# Side-chain requirements of an antibody interface with a Methylomonas prophage regulator

A largely helical surface that mixes aliphatic and charged side chains poses a double problem: a binder must cover the hydrocarbon while leaving polar groups either paired or in water. The site examined here, on the prophage CP4-57 regulatory protein of Methylomonas, was of this kind, and the binder was an antibody Fv. All structures and outcomes were computed, and none was measured in the laboratory.

Target sequence, possibly a single domain: MAKNIIMLLRFAAASEATGRPRTSFYRAIKAGLLPPPIKIGEASAWPSNEIEIINKAFIAGKSELEIKQLVSDLVAARAHAA

Starting Fv: VH: QVQLQQSRAELARPGASVKMSCKASGYTYNYLTMQWVKQRPGQALEWIGYIFPELDVAKNNQKFKDKATLTADKSSSTAYMQLSSLTSDDSAVYYCARRHNQQYYWGQGTTLTVSS VL: DIVLTQSPAILSVTPGDSVSLSCRASQSVSEFLHWYQQRSHESPRLLITYTKVQASGIPSRFSGNGSGTDFTLNINSVETEDFGMYFCQQSLAMLGTFGGGTKLEIK

Predicted starting complex, target first:
């Protein structure tokens, strides 16, 4: 299926997409299992493609160490997304 | 079975450019980076950079910023590295490598010889 | 840049000896430290990933430990096929960070 436009998800949409309520969602960010948000003005958002990639890694049964490595890679990749 | 097949050995003159390839096969998980590594004879492994094809992102070690250009063709599952302005210091074996399922798969290496 | 320093540069042993190889990082790499074996004229082979997780198909005589900045590869009862080069690599920063290697050679 062709990819859609990358969406910048606010917390409610990102929380739903990951299946994590607020406490679990932010705990996952602190643990390195979800990426930190980007800022749109003062608002926080999460790129939908990053969430999708991370979700697929969880579905594929990747270990927590592999997920932390993936999140580190995704955040590093932001610096080169022009 | 996972396989990374690299292109043939290259012989080049100083100042030229070469482009080498790394074709991936044998797995279904597609959200993986491809790493490029240099090794001169008897020397340590040196990280060149990576490409993340699904994000269309590449990043080089600062040392290789103006030396190596990393690209990929997702339809053929092939990654490419172009080395420019070749000098004798570029003579080395170049590996592609990819992490998958707690393994790090390596290509067989492409030997580049730069001679006057 | 994160510098990985391996020691010793050369380690001469008799088959059956148990040995430890050291890798020290100039700053914390958390758990993202990996060990490779490279025999002459071969591609590197992953032994240990994420400090202590054995890669698929690696004999139990290889083990890893450490954290942050100090890491160790252990080889219990060295076998003749174990001689060669050993490298550490960190993946936290993704910027050009392999150790210089330890050569394991027969005494």
């Amino acid at each position: 299926m062709a990819k859609n436009i990358i969406m910048l998800l606010r917390f409610a949409a990102a929380s739903e997409a990951t299946g994590r309520p607020r406490t679990s969602f932010y705990r996952a960010i602190k643990a390195g299992l979800l990426p930190p948000p980007i800022k749109i003005g003062e608002a926080s958002a999460w790129p939908s493609n990053e969430i999708e990639i991370i979700n697929k890694a969880f579905i594929a049964g990747k270990s927590e160490l592999e997920i932390k490595q993936l999140v580190s890679d995704l955040v590093a990749a932001r610096a080169h997304a022009a | 079975q996972v396989q990374l097949q690299q292109s043939r050995a290259e012989l080049a003159r100083p100042g030229a450019s070469v482009k080498m390839s790394c074709k991936a096969s044998g797995y279904t998980y597609n959200y993986l980076t491809m790493q490029w590594v240099k090794q001169r004879p008897g020397q340590a492994l040196e990280w060149i950079g990576y490409i993340f094809p699904e994000l269309d992102v590449a990043k080089n070690n600062q040392k290789f910023k103006d030396k190596a250009t990393l690209t990929a063709d997702k339809s053929s599952s092939t990654a490419y590295m172009q080395l420019s302005s070749l000098t004798s210091d570029d003579s080395a074996v170049y590996y592609c490598a990819r992490r998958h399922n707690q393994q790090y798969y390596w290509g067989q290496g492409t030997t580049l010889t730069v001679s006057s | 840049d994160i510098v990985l320093t391996q020691s010793p540069a050369i380690l001469s042993v008799t088959p059956g000896d148990s040995v430890s190889l050291s890798c020290r990082a100039s700053q914390s790499v958390s758990e993202f430290l990996h060990w490779y074996q490279q025999r002459s004229h071969e591609s590197p082979r992953l032994l240990i990933t994420y400090t202590k997780v054995q890669a698929s198909g690696i004999p139990s005589r290889f083990s890893g430990n450490g954290s942050g900045t100090d890491f160790t590869l252990n080889i219990n009862s060295v076998e003749t096929e174990d001689f060669g080069m050993y490298f550490c690599q960190q993946s936290l920063a993704m910027l050009g960070t392999f150790g210089g290697g330890t050569k394991l050679e027969i005494k």

Residues were numbered sequentially along each chain, not by an antibody convention. Initially, the heavy chain lay against target Ile53, Lys56, Lys62, Glu66, Leu74, Ala77 and His80, while the light chain followed the target helix from Leu65 to Asp73. Each variant was made from the running best and compared with it.

## CDR-L3 and CDR-H2 along the C-terminal helix

Light M94A, in CDR-L3, was predicted to be damaging. Methionine had rested against target Asp73, but the alanine variant could not be placed reliably, so the structural cause remained uncertain. The starting design was retained.

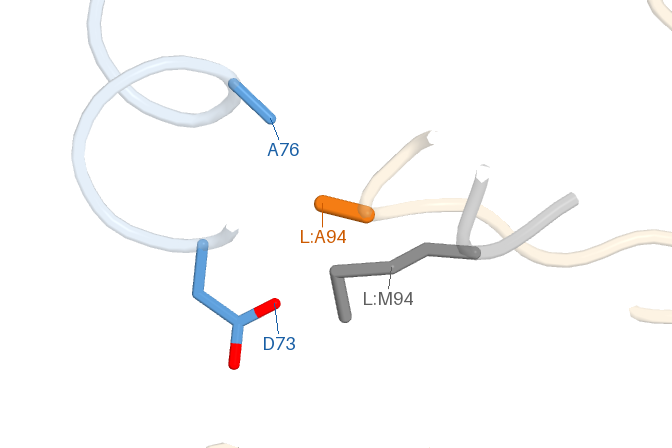
Light M94A near target Asp73 and Ala76, with the old side chain gray, the new one orange and target residues blue. Each close-up shows one of several predicted models, with close polar atoms joined by dashes; the description keeps to bonds found in a majority of the models.

In CDR-H2, heavy V57A was predicted to be advantageous and became the running best. Valine had touched target Ala77 and His80, whereas alanine kept only His80. Heavy Tyr50 gained packing and a hydrogen bond with that histidine, suggesting that the smaller residue allowed it a closer approach.

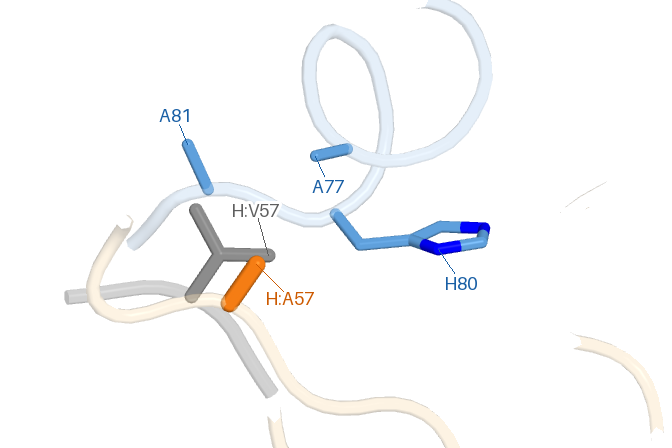
Heavy V57A with target Ala77, His80 and Ala81.

The adjacent replacement, heavy D56E, was predicted to be tolerated but was not kept. Aspartate had only grazed target residues 80 to 82, and the longer glutamate formed a salt bridge with target Lys3. That pairing may have barely repaid the cost of desolvating and ordering flexible side chains.

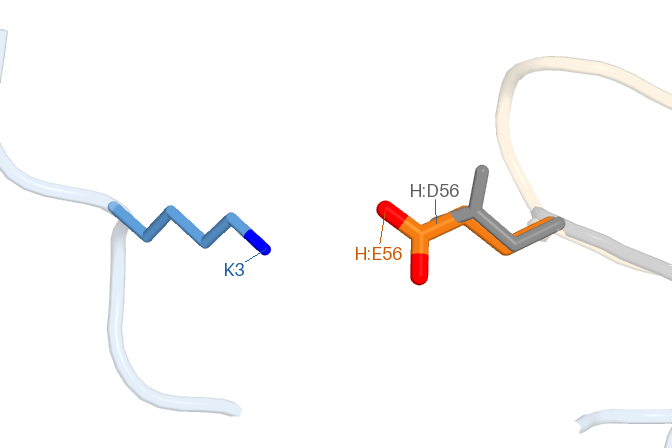
Heavy D56E with target Lys3.

Light A93G gave an advantageous prediction and was carried forward. Both residues hydrogen-bonded to target Ser72 through the backbone, and heavy Arg99 lost its packing against target Gln69. These contacts did not explain the gain, although glycine may have relaxed the CDR-L3 backbone.

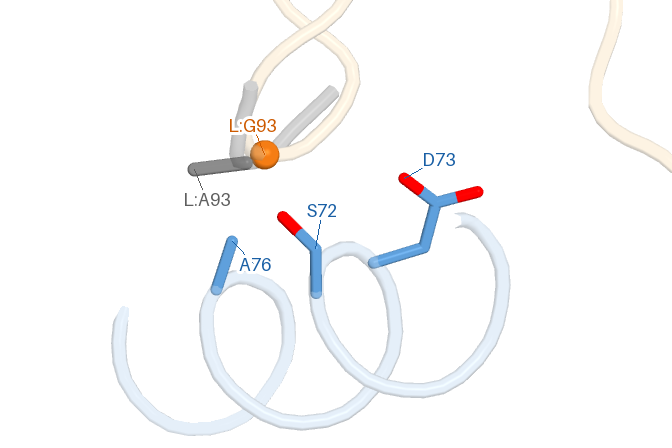
Light A93G with target Ser72, Asp73 and Ala76.

## The flanking loops and CDR-H3

Light F32L + Y50T, spanning CDR-L1 and CDR-L2, was predicted to be severely damaging. Phenylalanine had covered target Lys68, Gln69 and Ser72, and tyrosine target Leu65, Glu66 and Gln69. Neither smaller residue held a stable contact, and CDR-H3 lost interactions with target Lys62 and Glu66. Broad rings probably suited these long side chains, but the loss could not be assigned to either replacement alone.

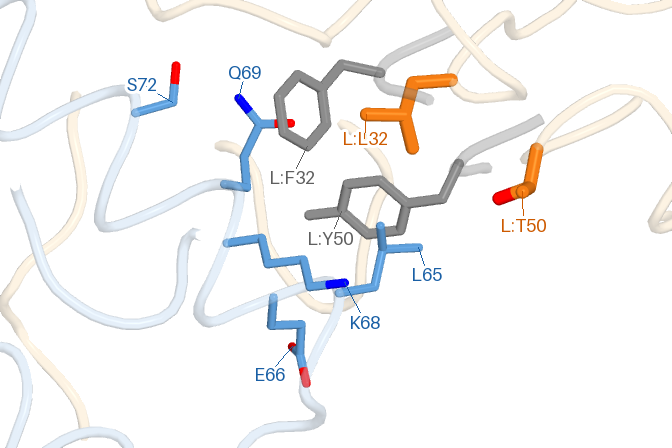
Light F32L + Y50T with target Leu65, Glu66, Lys68, Gln69 and Ser72.

For heavy L55Y, the predicted effect was strongly damaging. This CDR-H2 leucine had nestled against target Ile53 and Leu74, an aliphatic patch that may have had no room for a larger, hydroxyl-bearing ring. The variant yielded no dependable pose with which to check this.

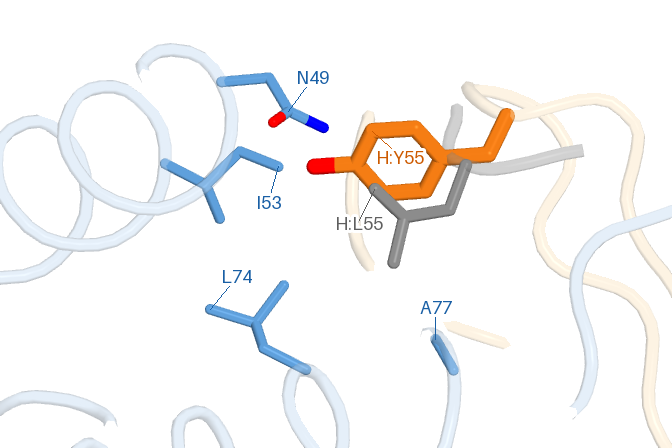
Heavy L55Y, laid onto the earlier design's pose, with target Asn49, Ile53, Leu74 and Ala77.

Heavy H100D, in CDR-H3, was predicted to be neutral and left the running best unchanged. A hydrogen bond to target Lys62 became a salt bridge, and heavy Tyr29 gained a hydrogen bond to the backbone of target Ile53. The new carboxylate also lay near target Glu66, so repulsion may have offset these gains.

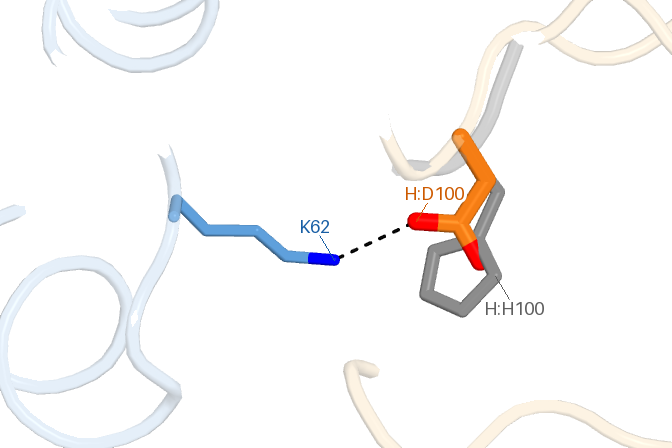
Heavy H100D with target Lys62.

The CDR-L2 replacement light T51I was predicted to be tolerated and was not adopted. Neither residue engaged the target steadily. Neighbouring light Tyr50 lost its packing against target Glu66, at no evident cost.

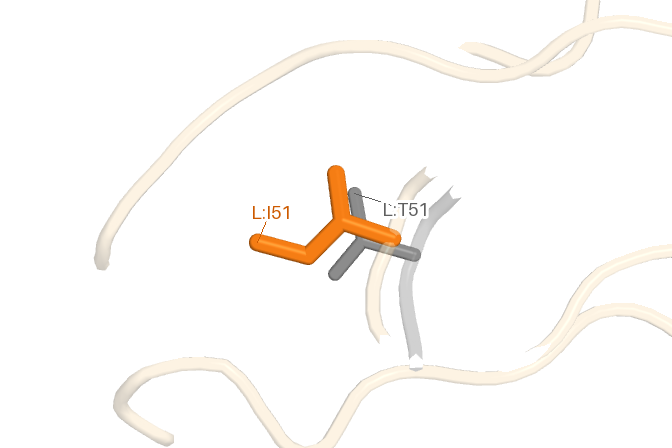
Light T51I, with no target residue close enough to be drawn.

## The surface around target Gln69 and Asp73

Light M94A, now made in the design carrying heavy V57A and light A93G, was predicted to be advantageous and was kept. Alanine gave up methionine's contact with target Ala77 but preserved the packing and backbone hydrogen bond to target Asp73. Heavy Tyr50 and Ala57 lost their contacts with target His80, so the contacts offered no clear reason for the gain. The contrast with the earlier attempt implied a dependence on background, perhaps on the adjacent glycine.

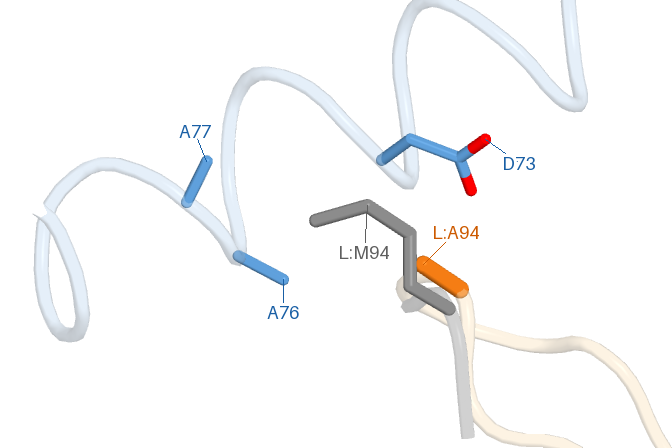
Light M94A with target Asp73, Ala76 and Ala77.

Light S91R was predicted to be highly damaging. Serine had made both backbone and side-chain hydrogen bonds to target Gln69, whereas arginine merely lay against it and formed a salt bridge with target Asp73. Heavy Gln102 and light Phe32 also lost contacts. The new ion pair apparently could not compensate for disturbing a close polar fit.

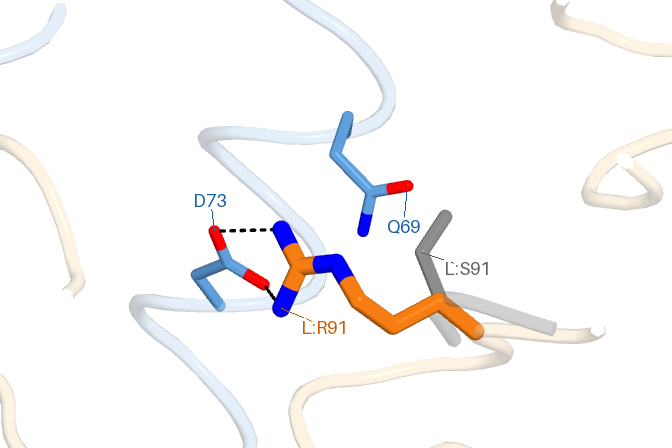
Light S91R with target Gln69 and Asp73.

In the same loop, light G93F was predicted to be tolerated, and glycine stayed. Phenylalanine preserved the backbone hydrogen bond to target Ser72 and added packing against target Ser72 and Val75. Since a large ring matched glycine, small size alone could not explain glycine's advantage over alanine. Added packing may have balanced lost flexibility.

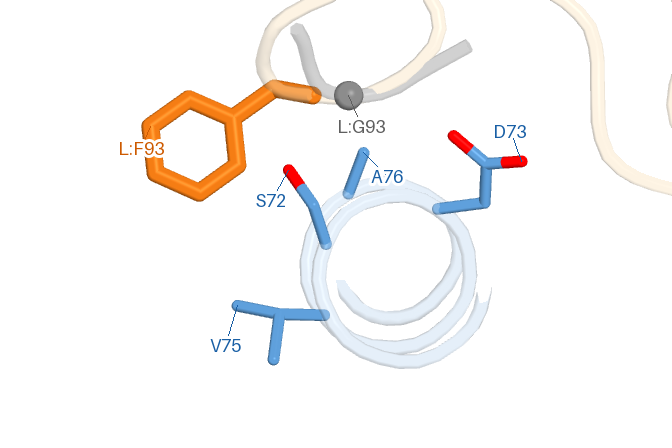
Light G93F with target Ser72, Asp73, Val75 and Ala76.

With heavy F52V, in CDR-H2, the prediction was severely damaging. The ring had lain across target Asp73 and Leu74, which a short, branched valine probably could not reach. This remained an inference, as the variant found no reliable placement.

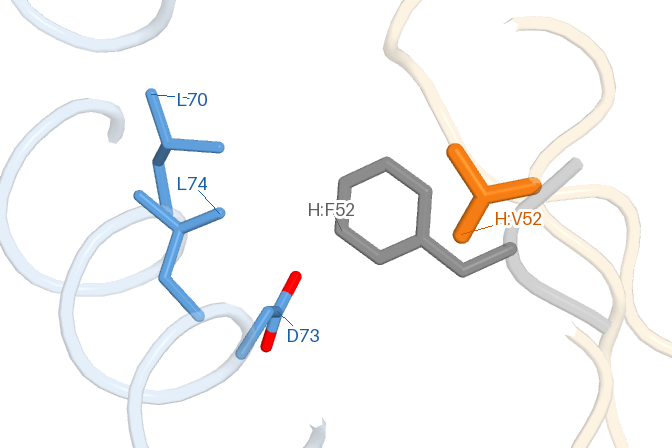
Heavy F52V, laid onto the earlier design's pose, with target Leu70, Asp73 and Leu74.

## The polar stretch from target Lys62 to Gln69 and its periphery

Heavy Y29F + Q102F was predicted to be strongly damaging. In CDR-H1, tyrosine had hydrogen-bonded to the backbone of target Ile53 and leaned on target Lys56, Ala57 and Lys62, but phenylalanine made no lasting contact. In CDR-H3, glutamine's hydrogen bonds to target Ser63 and Glu66 gave way to packing against target Leu65, Lys68 and Gln69, with a backbone bond to Gln69. The pose shifted, and heavy Tyr31 lost target Lys56. The original polar groups may have held the Fv in register, although their contributions were not separated.

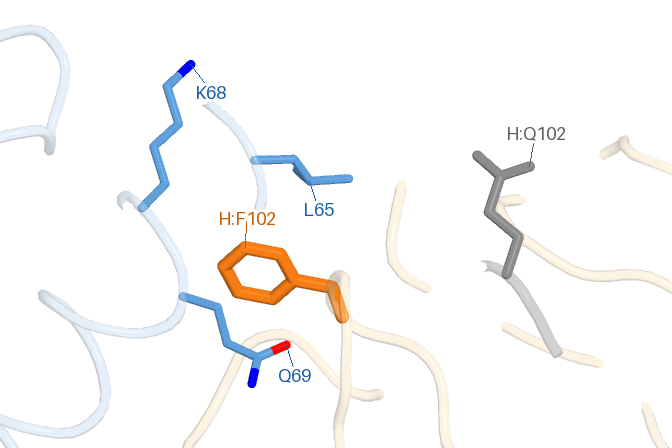
Heavy Q102F, with the old binder laid onto the new pose, beside target Leu65, Lys68 and Gln69.

Light Q54R was predicted to make no appreciable difference and was set aside. This CDR-L2 position had no persistent target contact before or after, so the added charge presumably faced solvent.

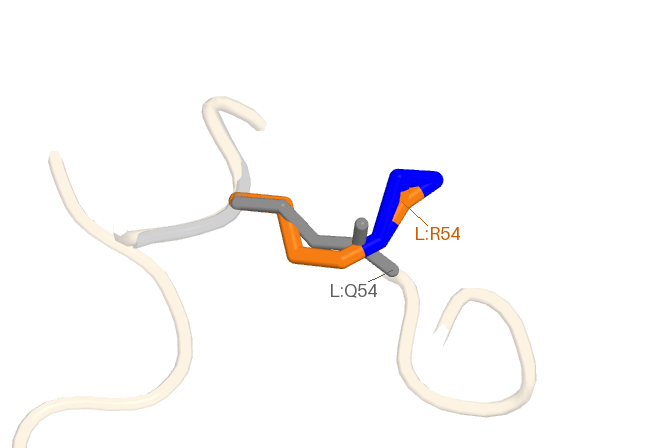
Light Q54R, with no target residue near enough to be shown.

At light position 91, S91T was predicted to be tolerated, without displacing serine. Threonine reproduced the backbone and side-chain hydrogen bonds to target Gln69, suggesting that there was room for an extra methyl group.

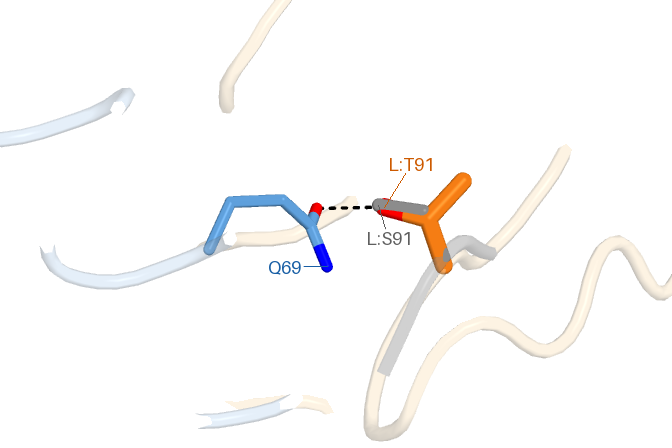
Light S91T with target Gln69.

Heavy N30T + H100D was predicted to be advantageous and became the running best. Heavy position 30, in CDR-H1, held no steady contact with either residue. Aspartate replaced a histidine that by now only brushed target Lys62 and Glu66, forming a salt bridge with the former while lying near the latter. Heavy Ala57 also gained packing against target His80 and Ala81. H100D alone had been neutral in an earlier background and N30T was never isolated, so neither could be credited individually.

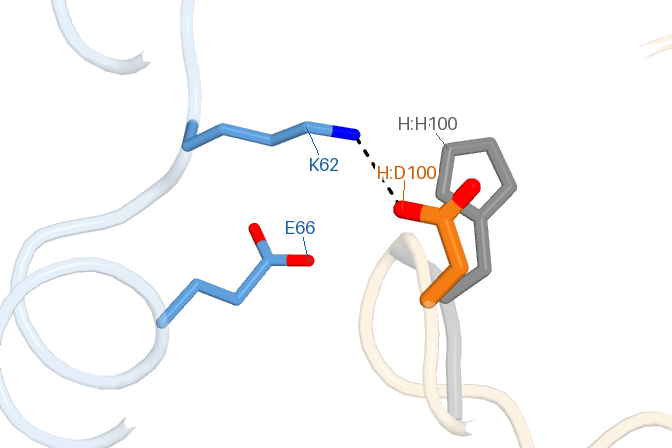
Heavy H100D with target Lys62 and Glu66.

Light S91D was tolerated in the prediction but not carried forward. Aspartate maintained the hydrogen bonds to target Gln69, and heavy Arg99 gained contacts there, while light Ala94 lost its packing against target Asp73. A short polar side chain therefore seemed sufficient, with or without a hydroxyl.

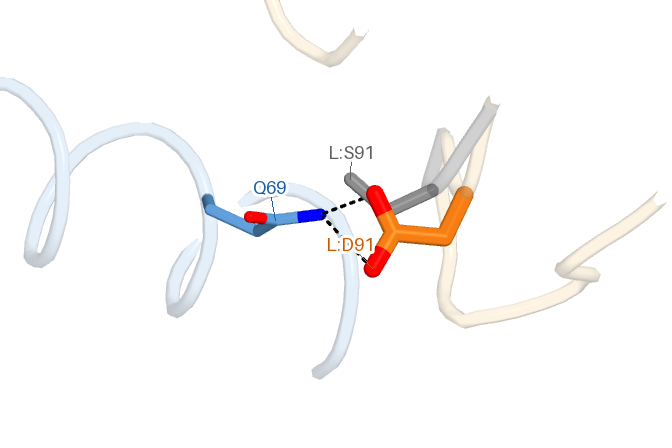
Light S91D with target Gln69.

## The interface as a whole

The best design overall combined heavy N30T + V57A + H100D with light A93G + M94A. It was predicted to be far better than the starting Fv, and its interface was modelled with confidence.

Final Fv: VH: QVQLQQSRAELARPGASVKMSCKASGYTYTYLTMQWVKQRPGQALEWIGYIFPELDAAKNNQKFKDKATLTADKSSSTAYMQLSSLTSDDSAVYYCARRDNQQYYWGQGTTLTVSS VL: DIVLTQSPAILSVTPGDSVSLSCRASQSVSEFLHWYQQRSHESPRLLITYTKVQASGIPSRFSGNGSGTDFTLNINSVETEDFGMYFCQQSLGALGTFGGGTKLEIK

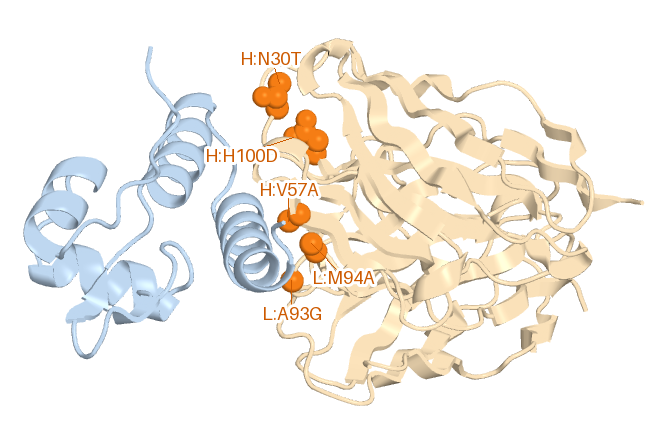
The final complex, with the target pale blue, the binder pale orange and side chains that differ from the start as orange spheres.

The predictions favored a binder that covered the target's helices with well-fitted hydrophobic side chains: an aromatic ring at heavy 52 against target Asp73 and Leu74, and leucine rather than tyrosine at heavy 55. They also favored keeping light Phe32 with Tyr50 around target Gln69, and the hydrogen-bonding heavy Tyr29 with Gln102, although each pair was tested only together. Light 91 was best left short and able to hydrogen-bond to target Gln69, as serine, threonine and aspartate all were.

Around these anchors, the predictions favored alanine at heavy 57 and, in a suitable background, at light 94. Light 93, which bonded through its backbone, accepted either glycine or phenylalanine. Aspartate at heavy 100, facing target Lys62, was favored in combination with threonine at heavy 30. The changes to avoid were shrinking the aromatic anchors, placing a bulky residue at heavy 55 or light 91, and removing the polar groups of heavy 29 and 102 together. A new salt bridge from a single replacement never sufficed to improve the prediction.